# Side-chain replacements in a nanobody against a DUF1971 protein

The target is a bacterial DUF1971 domain-containing protein.

Target sequence: MTQDLVGCSLPDGLIATGSSPVFERGTLPAALQQEHSLAEGFWAVLHVLAGSVRFEDLQTGEIRRISAPGRQVICPLAPHRLIADGQFRCRIDFFKSPISEPG

Starting nanobody, numbered sequentially along the chain: EVQLVESGGGLVQPGGSLTLSCAASGSISSINVMAWYRQAPGKKRELVAGISTGGRTKYMDSVKGRFTISRDNAKNSVYLQMNSLRAEDTAVYYCAAYEKFGLGNLIYWGQGTLVTVSS

Here is the predicted structure of the unmutated complex.
Amino acid sequence: MTQDLVGCSLPDGLIATGSSPVFERGTLPAALQQEHSLAEGFWAVLHVLAGSVRFEDLQTGEIRRISAPGRQVICPLAPHRLIADGQFRCRIDFFKSPISEPG
Amino acid sequence: EVQLVESGGGLVQPGGSLTLSCAASGSISSINVMAWYRQAPGKKRELVAGISTGGRTKYMDSVKGRFTISRDNAKNSVYLQMNSLRAEDTAVYYCAAYEKFGLGNLIYWGQGTLVTVSS
Repeated sequence: MTQDLVGCSLPDGLIATGSSPVFERGTLPAALQQEHSLAEGFWAVLHVLAGSVRFEDLQTGEIRRISAPGRQVICPLAPHRLIADGQFRCRIDFFKSPISEPG
Repeated sequence: EVQLVESGGGLVQPGGSLTLSCAASGSISSINVMAWYRQAPGKKRELVAGISTGGRTKYMDSVKGRFTISRDNAKNSVYLQMNSLRAEDTAVYYCAAYEKFGLGNLIYWGQGTLVTVSS
């Protein structure tokens, strides 16, 4: 199992808001492949269901390969991107805090 | 796919002023909130000010009354007027754009522009 980002774990008590479709190399949205963060109050879990995808932590420059079956917790405001350089299937589960979000 | 380009950073004396600018381009039709964040060395990135398409604004407490965020929707641009600058305002300032992504909410970032307030 891959380790989560430093200091980044999924808190108890979040509200699950749903899941993305299963993405493959040809369907992975471009938005996920450029630098982005989740907004404050939002978490996600990337699930790699088949193959592997690389996860770049843009705060530190660290790049991890996440191989199936694998997961990566994504915390609010953590800048990152996905690097799709092989075959994979993945899904993203979304969560939010029960407190009102900024915005 | 979303590009944010900041400008206007520099070196300024305490009590001085700067205006930061950020132009957004690319696939921007679903972006309705823009903001400025800042990050000092060894600190986490923090919200400074935000503005909606309708002009509603939000500021962190320490900048209220000194900074003003404004937006030109026709130019897809956001501005931060920074007055009465203090040493603690020294940071890299990042333009941010919010996009709803399915059931999540994403932030896109510019490259940052350095503001140094020398005492």

All structures and binding changes described here are computed, not measured.

## Phe101Val

Phe101, in the binder's third complementarity-determining region (CDR3), rests against target Pro29, Leu32 and Phe94. The Phe101Val variant is predicted to bind less tightly than the starting design. It has no reliable modelled pose, but valine is probably too short to fill this hydrophobic patch. Phe101 stays.

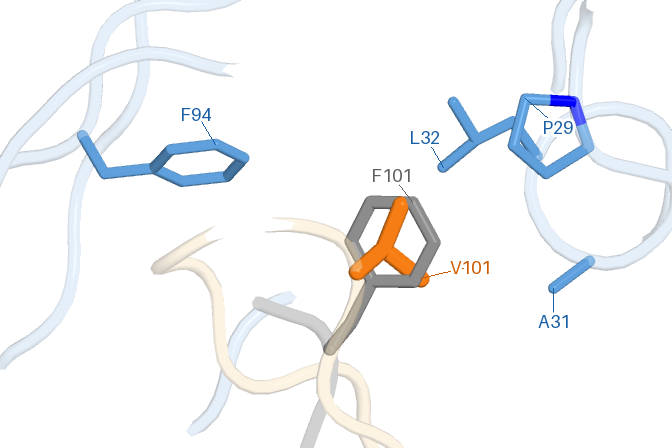
Phe101Val beside target Pro29, Ala31, Leu32 and Phe94, with the old side chain gray, the new one orange and target residues blue. These views use one predicted model apiece and draw its polar contacts as dashes; a bond that most other predictions lack is treated as absent in the text.

## Tyr98Glu

Tyr98 of CDR3 lies against target Ala39. With Tyr98Glu installed, the nanobody is expected to be a superior binder, and the replacement is kept. Glutamate only grazes Ala39, and binder Asn105 stops packing against that residue. These contacts do not explain the gain.

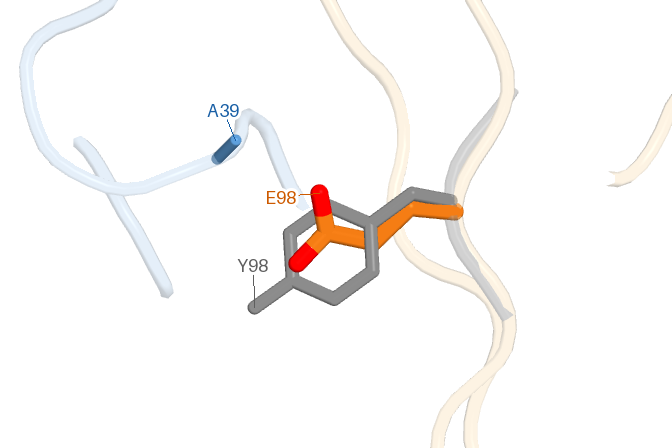
Tyr98Glu beside target Ala39.

## Ile107Asn

Ile107 of CDR3 forms a backbone-to-backbone hydrogen bond with target Ser37 and touches Ala39. The Ile107Asn mutant is predicted to bind far less avidly than the best design so far. No dependable pose emerges. Isoleucine's nonpolar, β-branched side chain may support the extended backbone that pairs with the target strand, a role asparagine fills poorly.

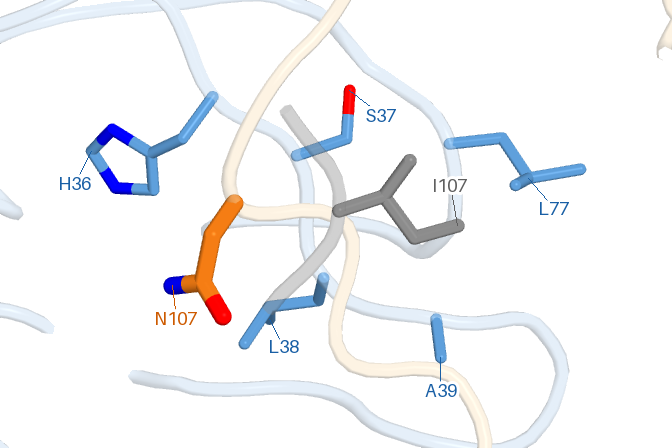
Ile107Asn laid onto the earlier design's pose, with target His36, Ser37, Leu38, Ala39 and Leu77.

## Ile107His

Histidine now replaces the same isoleucine, next to target Ser37 and Ala39. This variant is computed to bind much less tightly than the best design so far. Its placement is uncertain, but a flat, polar ring seems a poor substitute for a branched hydrocarbon.

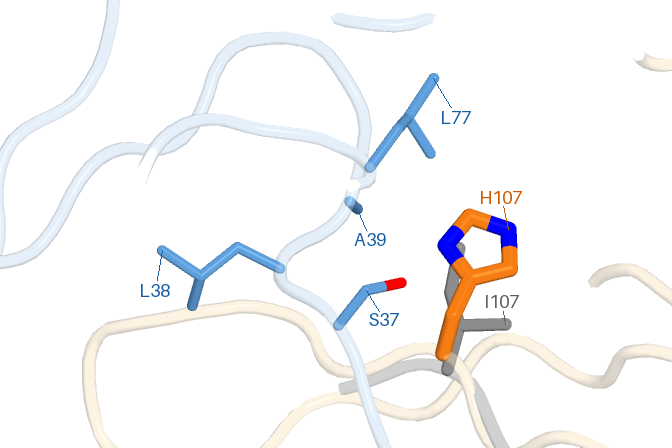
Ile107His with target Ser37, Leu38, Ala39 and Leu77.

## Gly104Leu/Ile107Trp

Two CDR3 residues grow: Gly104, which brushes target Phe42 and Phe94, and Ile107, the partner of target Ser37. With both replacements installed, the nanobody is predicted to be a greatly inferior binder. It cannot be placed with confidence. Either bulky side chain could crowd the interface, and their effects cannot be separated.

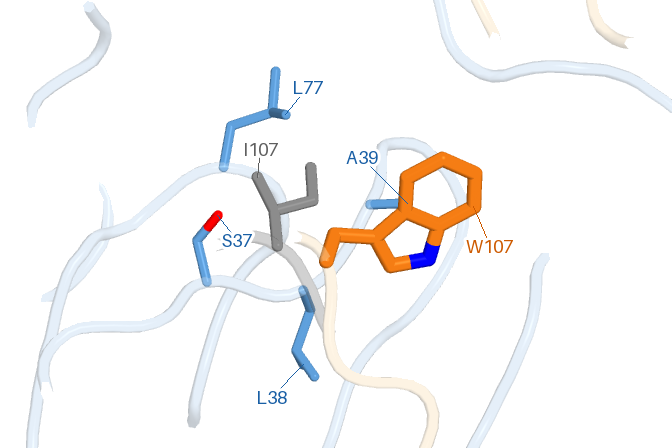
Ile107Trp with target Ser37, Leu38, Ala39 and Leu77.

## Ile107Gln

Glutamine puts a flexible amide where binder Ile107 meets target Ser37 and Ala39. The mutant is expected to bind less avidly than the best design so far. The penalty is milder than with asparagine, though the pose is again unresolved. Loss of nonpolar, β-branched character remains a plausible cause.

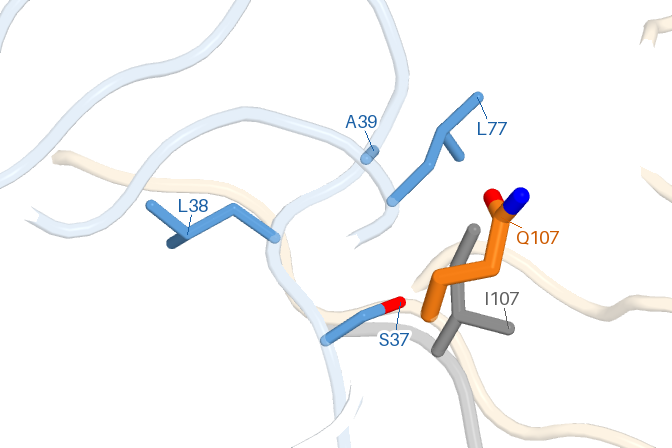
Ile107Gln with target Ser37, Leu38, Ala39 and Leu77.

## Tyr108Ser

Tyr108 of CDR3 lies across target Ala31, Gln34 and His36. The Tyr108Ser variant is predicted to bind less tightly than the best design so far. No trustworthy pose is available, but serine is presumably too small to cover the same surface.

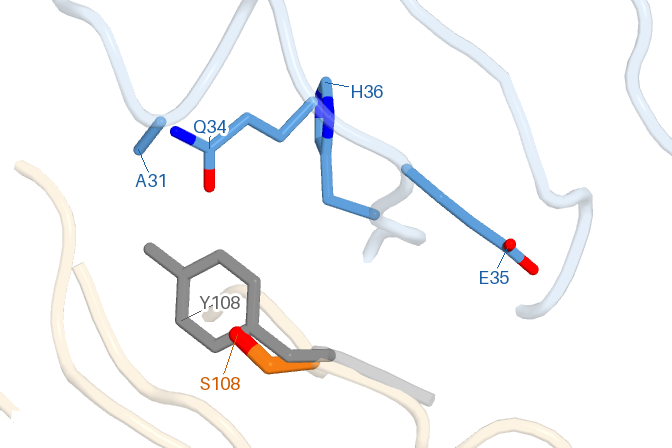
Tyr108Ser with target Ala31, Gln34, Glu35 and His36.

## Gly104Arg/Asn105Val

In CDR3, Gly104 skims target Phe42 and Phe94, while Asn105 touches Phe42 and shares a backbone hydrogen bond with Ala39. With arginine and valine in their places, the nanobody is modelled as a far poorer binder. Its contacts are uncertain. Arginine may not fit where glycine sits, or valine may distort the loop.

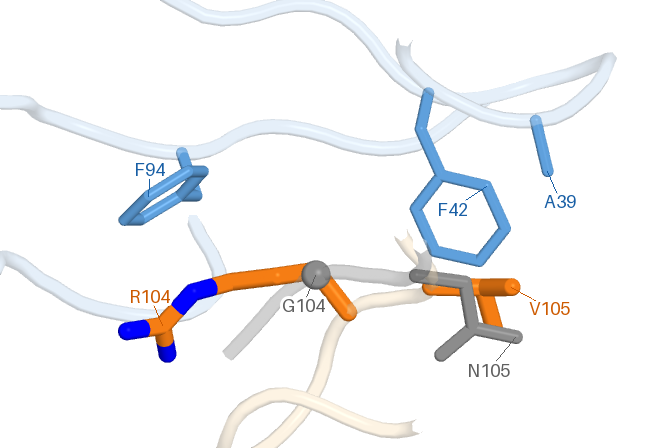
Gly104Arg/Asn105Val with target Ala39, Phe42 and Phe94.

## Asn32Glu/Asn105Trp

Asn32 of CDR1 has no persistent target contact, whereas binder Asn105 meets target Ala39 and Phe42. The Asn32Glu/Asn105Trp mutant is predicted to bind more avidly than the best design so far, and both replacements are carried forward. Trp105 keeps the backbone bond and packs against Ala39 as well as Phe42, while Glu32 makes no lasting contact. The broad indole ring is the likelier contributor, although this pair alone cannot establish that.

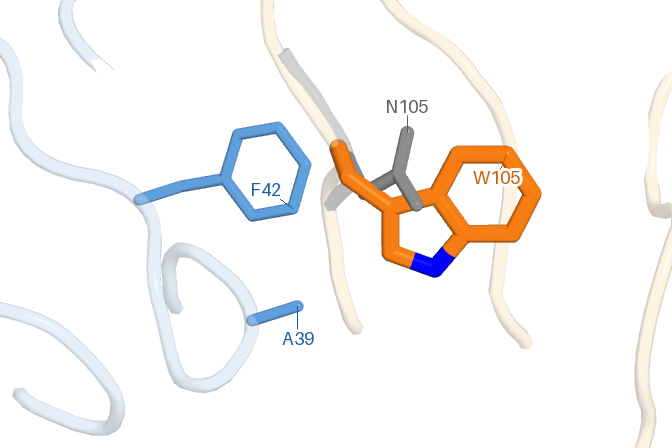
Asn105Trp with target Ala39 and Phe42.

## Gly102Tyr

Gly102 of CDR3 has no side chain and no stable contact with the target. The Gly102Tyr variant is expected to bind more tightly than the best design so far, and it is adopted. The new ring reaches target Pro21, Phe23 and Phe94, probably burying hydrophobic surface that glycine leaves uncovered. Elsewhere, binder Glu1, Val33 and Trp105 gain contacts with target Gln34, Gly103 and Pro102, respectively.

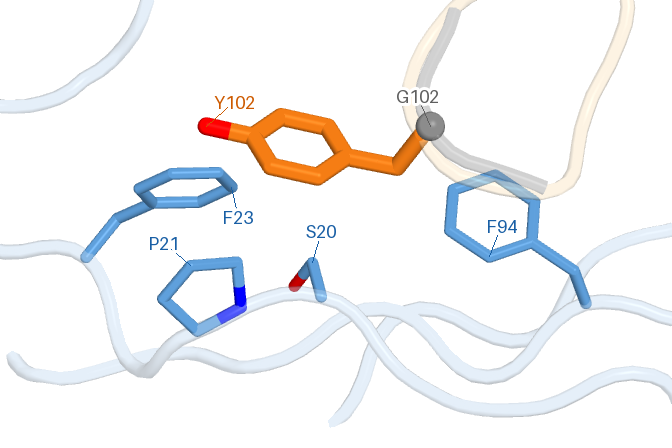
Gly102Tyr with target Ser20, Pro21, Phe23 and Phe94.

## Leu103Gly

Leu103 of CDR3 presses against target Thr17, Gly18 and Phe94, and its backbone hydrogen-bonds to Thr17. With Leu103Gly installed, the nanobody is predicted to be a superior binder, so glycine is retained. The hydrogen bond survives, but the leucine's packing disappears, as does a contact between binder Phe101 and target Ala31. Lost contacts do not account for a gain; perhaps glycine lets the loop turn with less strain.

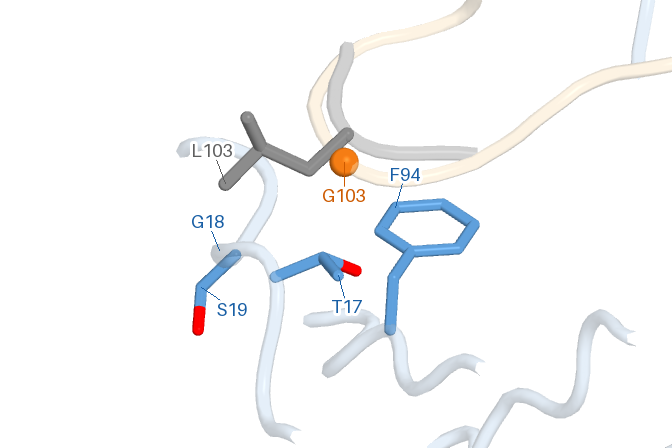
Leu103Gly with target Thr17, Gly18, Ser19 and Phe94.

## Phe101Tyr/Gly103Leu

This pair adds a hydroxyl to binder Phe101, amid target Pro29, Leu32 and Phe94, and restores leucine at binder position 103, whose backbone bonds to target Thr17. The mutant is computed to bind far less avidly than the best design so far.

Leu103 recovers its packing, but Tyr101 trades target Phe94 for Ala31, and binder Tyr102 loses target Ser20. Leucine is already disfavored by the preceding comparison. The size of the drop suggests that a hydroxyl in the hydrophobic patch adds a further cost.

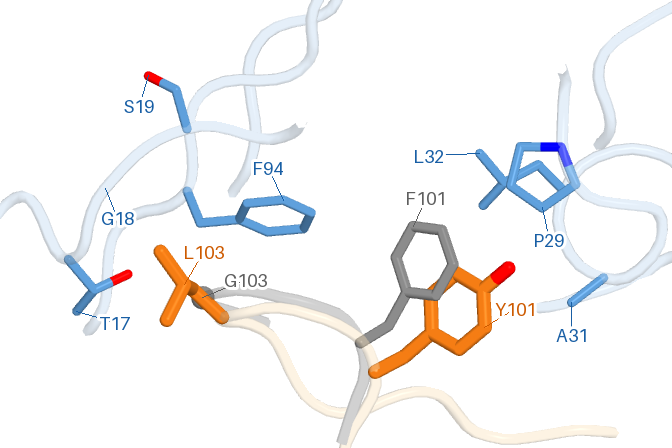
Phe101Tyr/Gly103Leu with target Thr17, Gly18, Pro29, Ala31, Leu32 and Phe94.

## Trp105Asn

Binder Trp105, which touches target Ala39, Phe42 and Pro102, reverts to asparagine while Glu32 remains. The variant is predicted to bind less tightly than the best design so far. Asparagine keeps the backbone bond but packs only against Phe42. Binder Trp109 also loses target Leu77, while binder Glu1 gains target Ala30. This reversal isolates a benefit of Trp105, most likely its wider packing surface.

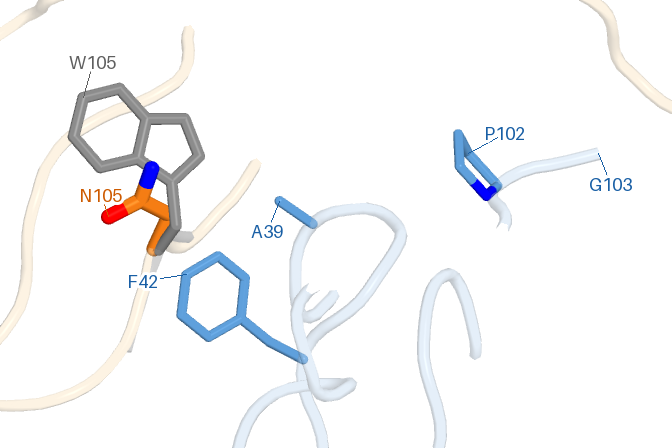
Trp105Asn with target Ala39, Phe42, Pro102 and Gly103.

## Tyr108Phe

Binder Tyr108, against target Ala31, Gln34 and His36, loses only its hydroxyl. With Tyr108Phe installed, the nanobody is expected to be an inferior binder. The ring keeps the same partners, while target Phe23 shifts its contact from binder Tyr102 to Phe101. The contacts give no clear explanation, though the hydroxyl may suit these partly polar surroundings.

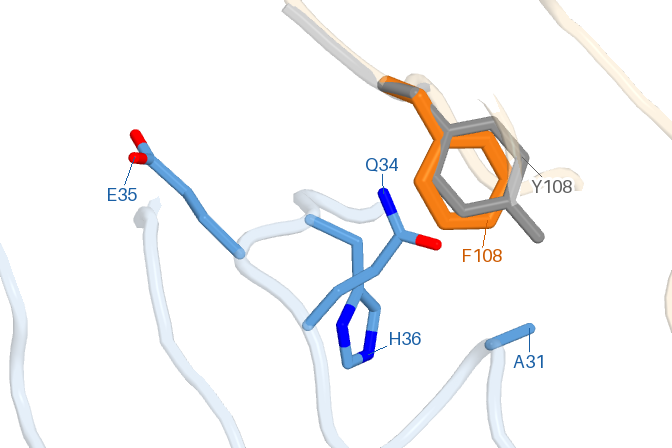
Tyr108Phe with target Ala31, Gln34, Glu35 and His36.

## Tyr102Asp/Gly104Asn

Binder Tyr102 covers target Ser20, Pro21, Phe23 and Phe94, and binder Gly104 lightly touches Phe42 and Phe94. The Tyr102Asp/Gly104Asn mutant is predicted to bind much less avidly than the best design so far.

Asp102 makes only glancing contacts. Asn104 meets target Phe94 and hydrogen-bonds to Thr17, but binder Gly103 loses its own bond to Thr17, and Trp105 stops packing against target Ala39. Exchanging a ring for a charge beside hydrophobic residues is probably costly, although losing the glycine may also matter.

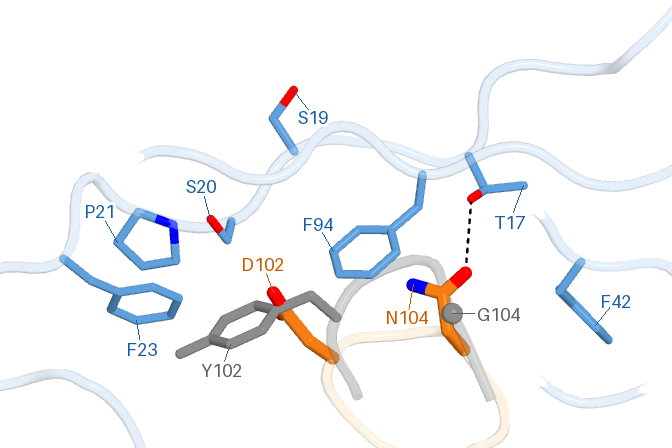
Tyr102Asp/Gly104Asn with target Thr17, Ser20, Pro21, Phe23, Phe42 and Phe94.

## Lys58Ser

Lys58 of CDR2 just reaches target Gly103. The Lys58Ser variant is modelled to bind about as well as the best design so far, and it is not adopted. Serine has no lasting target contact, and binder Trp109 exchanges target Leu77 for His36. Position 58 appears peripheral.

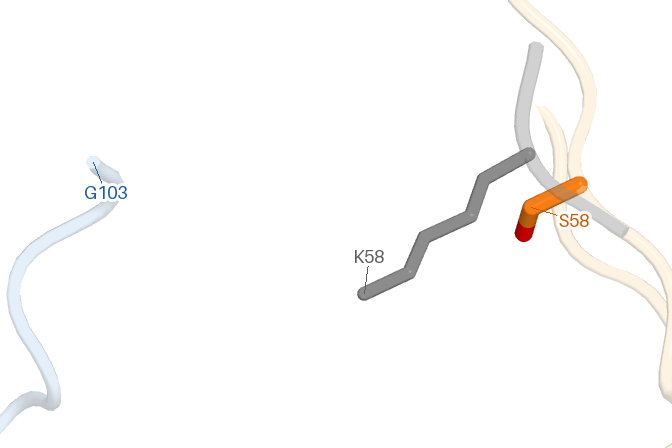
Lys58Ser beside target Gly103.

## Ile107Tyr

Tyrosine replaces binder Ile107 alongside target Ser37 and Ala39. With Ile107Tyr installed, the nanobody is predicted to be a far weaker binder, so isoleucine stays. Tyr107 preserves both contacts and reaches target Leu77. However, binder Val2 loses its backbone hydrogen bond to target Gln34, and binder Trp105 and Trp109 lose packing against Ala39 and Ser37, respectively. The larger ring seems to fit only by unsettling its neighbors.

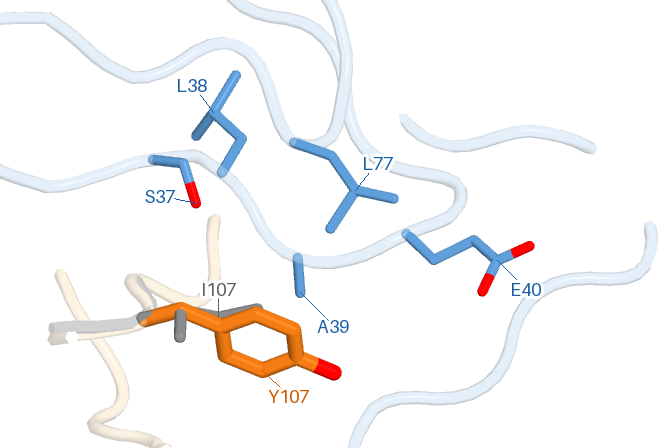
Ile107Tyr with target Ser37, Leu38, Ala39, Glu40 and Leu77.

## Tyr98Glu/Asn32Glu/Asn105Trp/Gly102Tyr/Leu103Gly

The best design overall carries these five replacements. It is predicted to bind far better than the starting nanobody, and its interface is modelled with confidence.

Final sequence: EVQLVESGGGLVQPGGSLTLSCAASGSISSIEVMAWYRQAPGKKRELVAGISTGGRTKYMDSVKGRFTISRDNAKNSVYLQMNSLRAEDTAVYYCAAEEKFYGGWLIYWGQGTLVTVSS

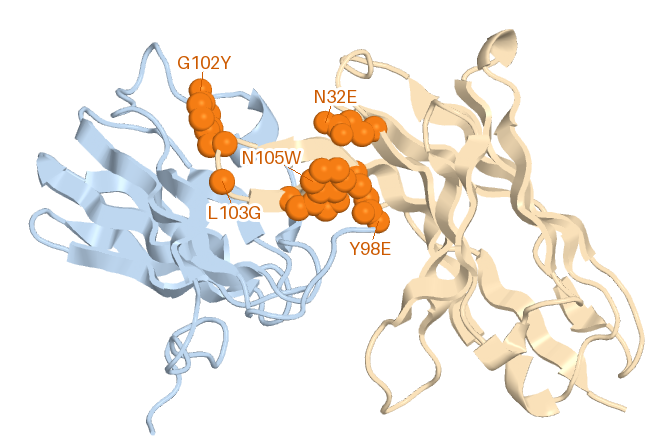
The whole final complex, with the target pale blue, the binder pale orange and side chains that differ from the start as orange spheres.

For this target, the predictions favor an interface carried by CDR3 aromatic rings. Binder Phe101 and Tyr102 cover the hydrophobic surface around target Phe94, Trp105 covers target Ala39, Phe42 and Pro102, and Tyr108, preferably with its hydroxyl, lies across target Ala31, Gln34 and His36. The binder backbone at positions 103, 105 and 107 hydrogen-bonds to target Thr17, Ala39 and Ser37. Leu106 and framework residues Glu1, Val2 and Trp109 add contacts whose importance is untested.

Between the rings, the predictions favor glycine at 103 and compact, β-branched isoleucine at 107. They also prefer glutamate to tyrosine at 98, for unclear reasons. They argue against shrinking the interface rings at 101, 105 and 108, and against polar or aromatic residues at 107. Keeping Gly104 and avoiding tyrosine at 101 or aspartate at 102 also look prudent, although that evidence comes only from paired replacements.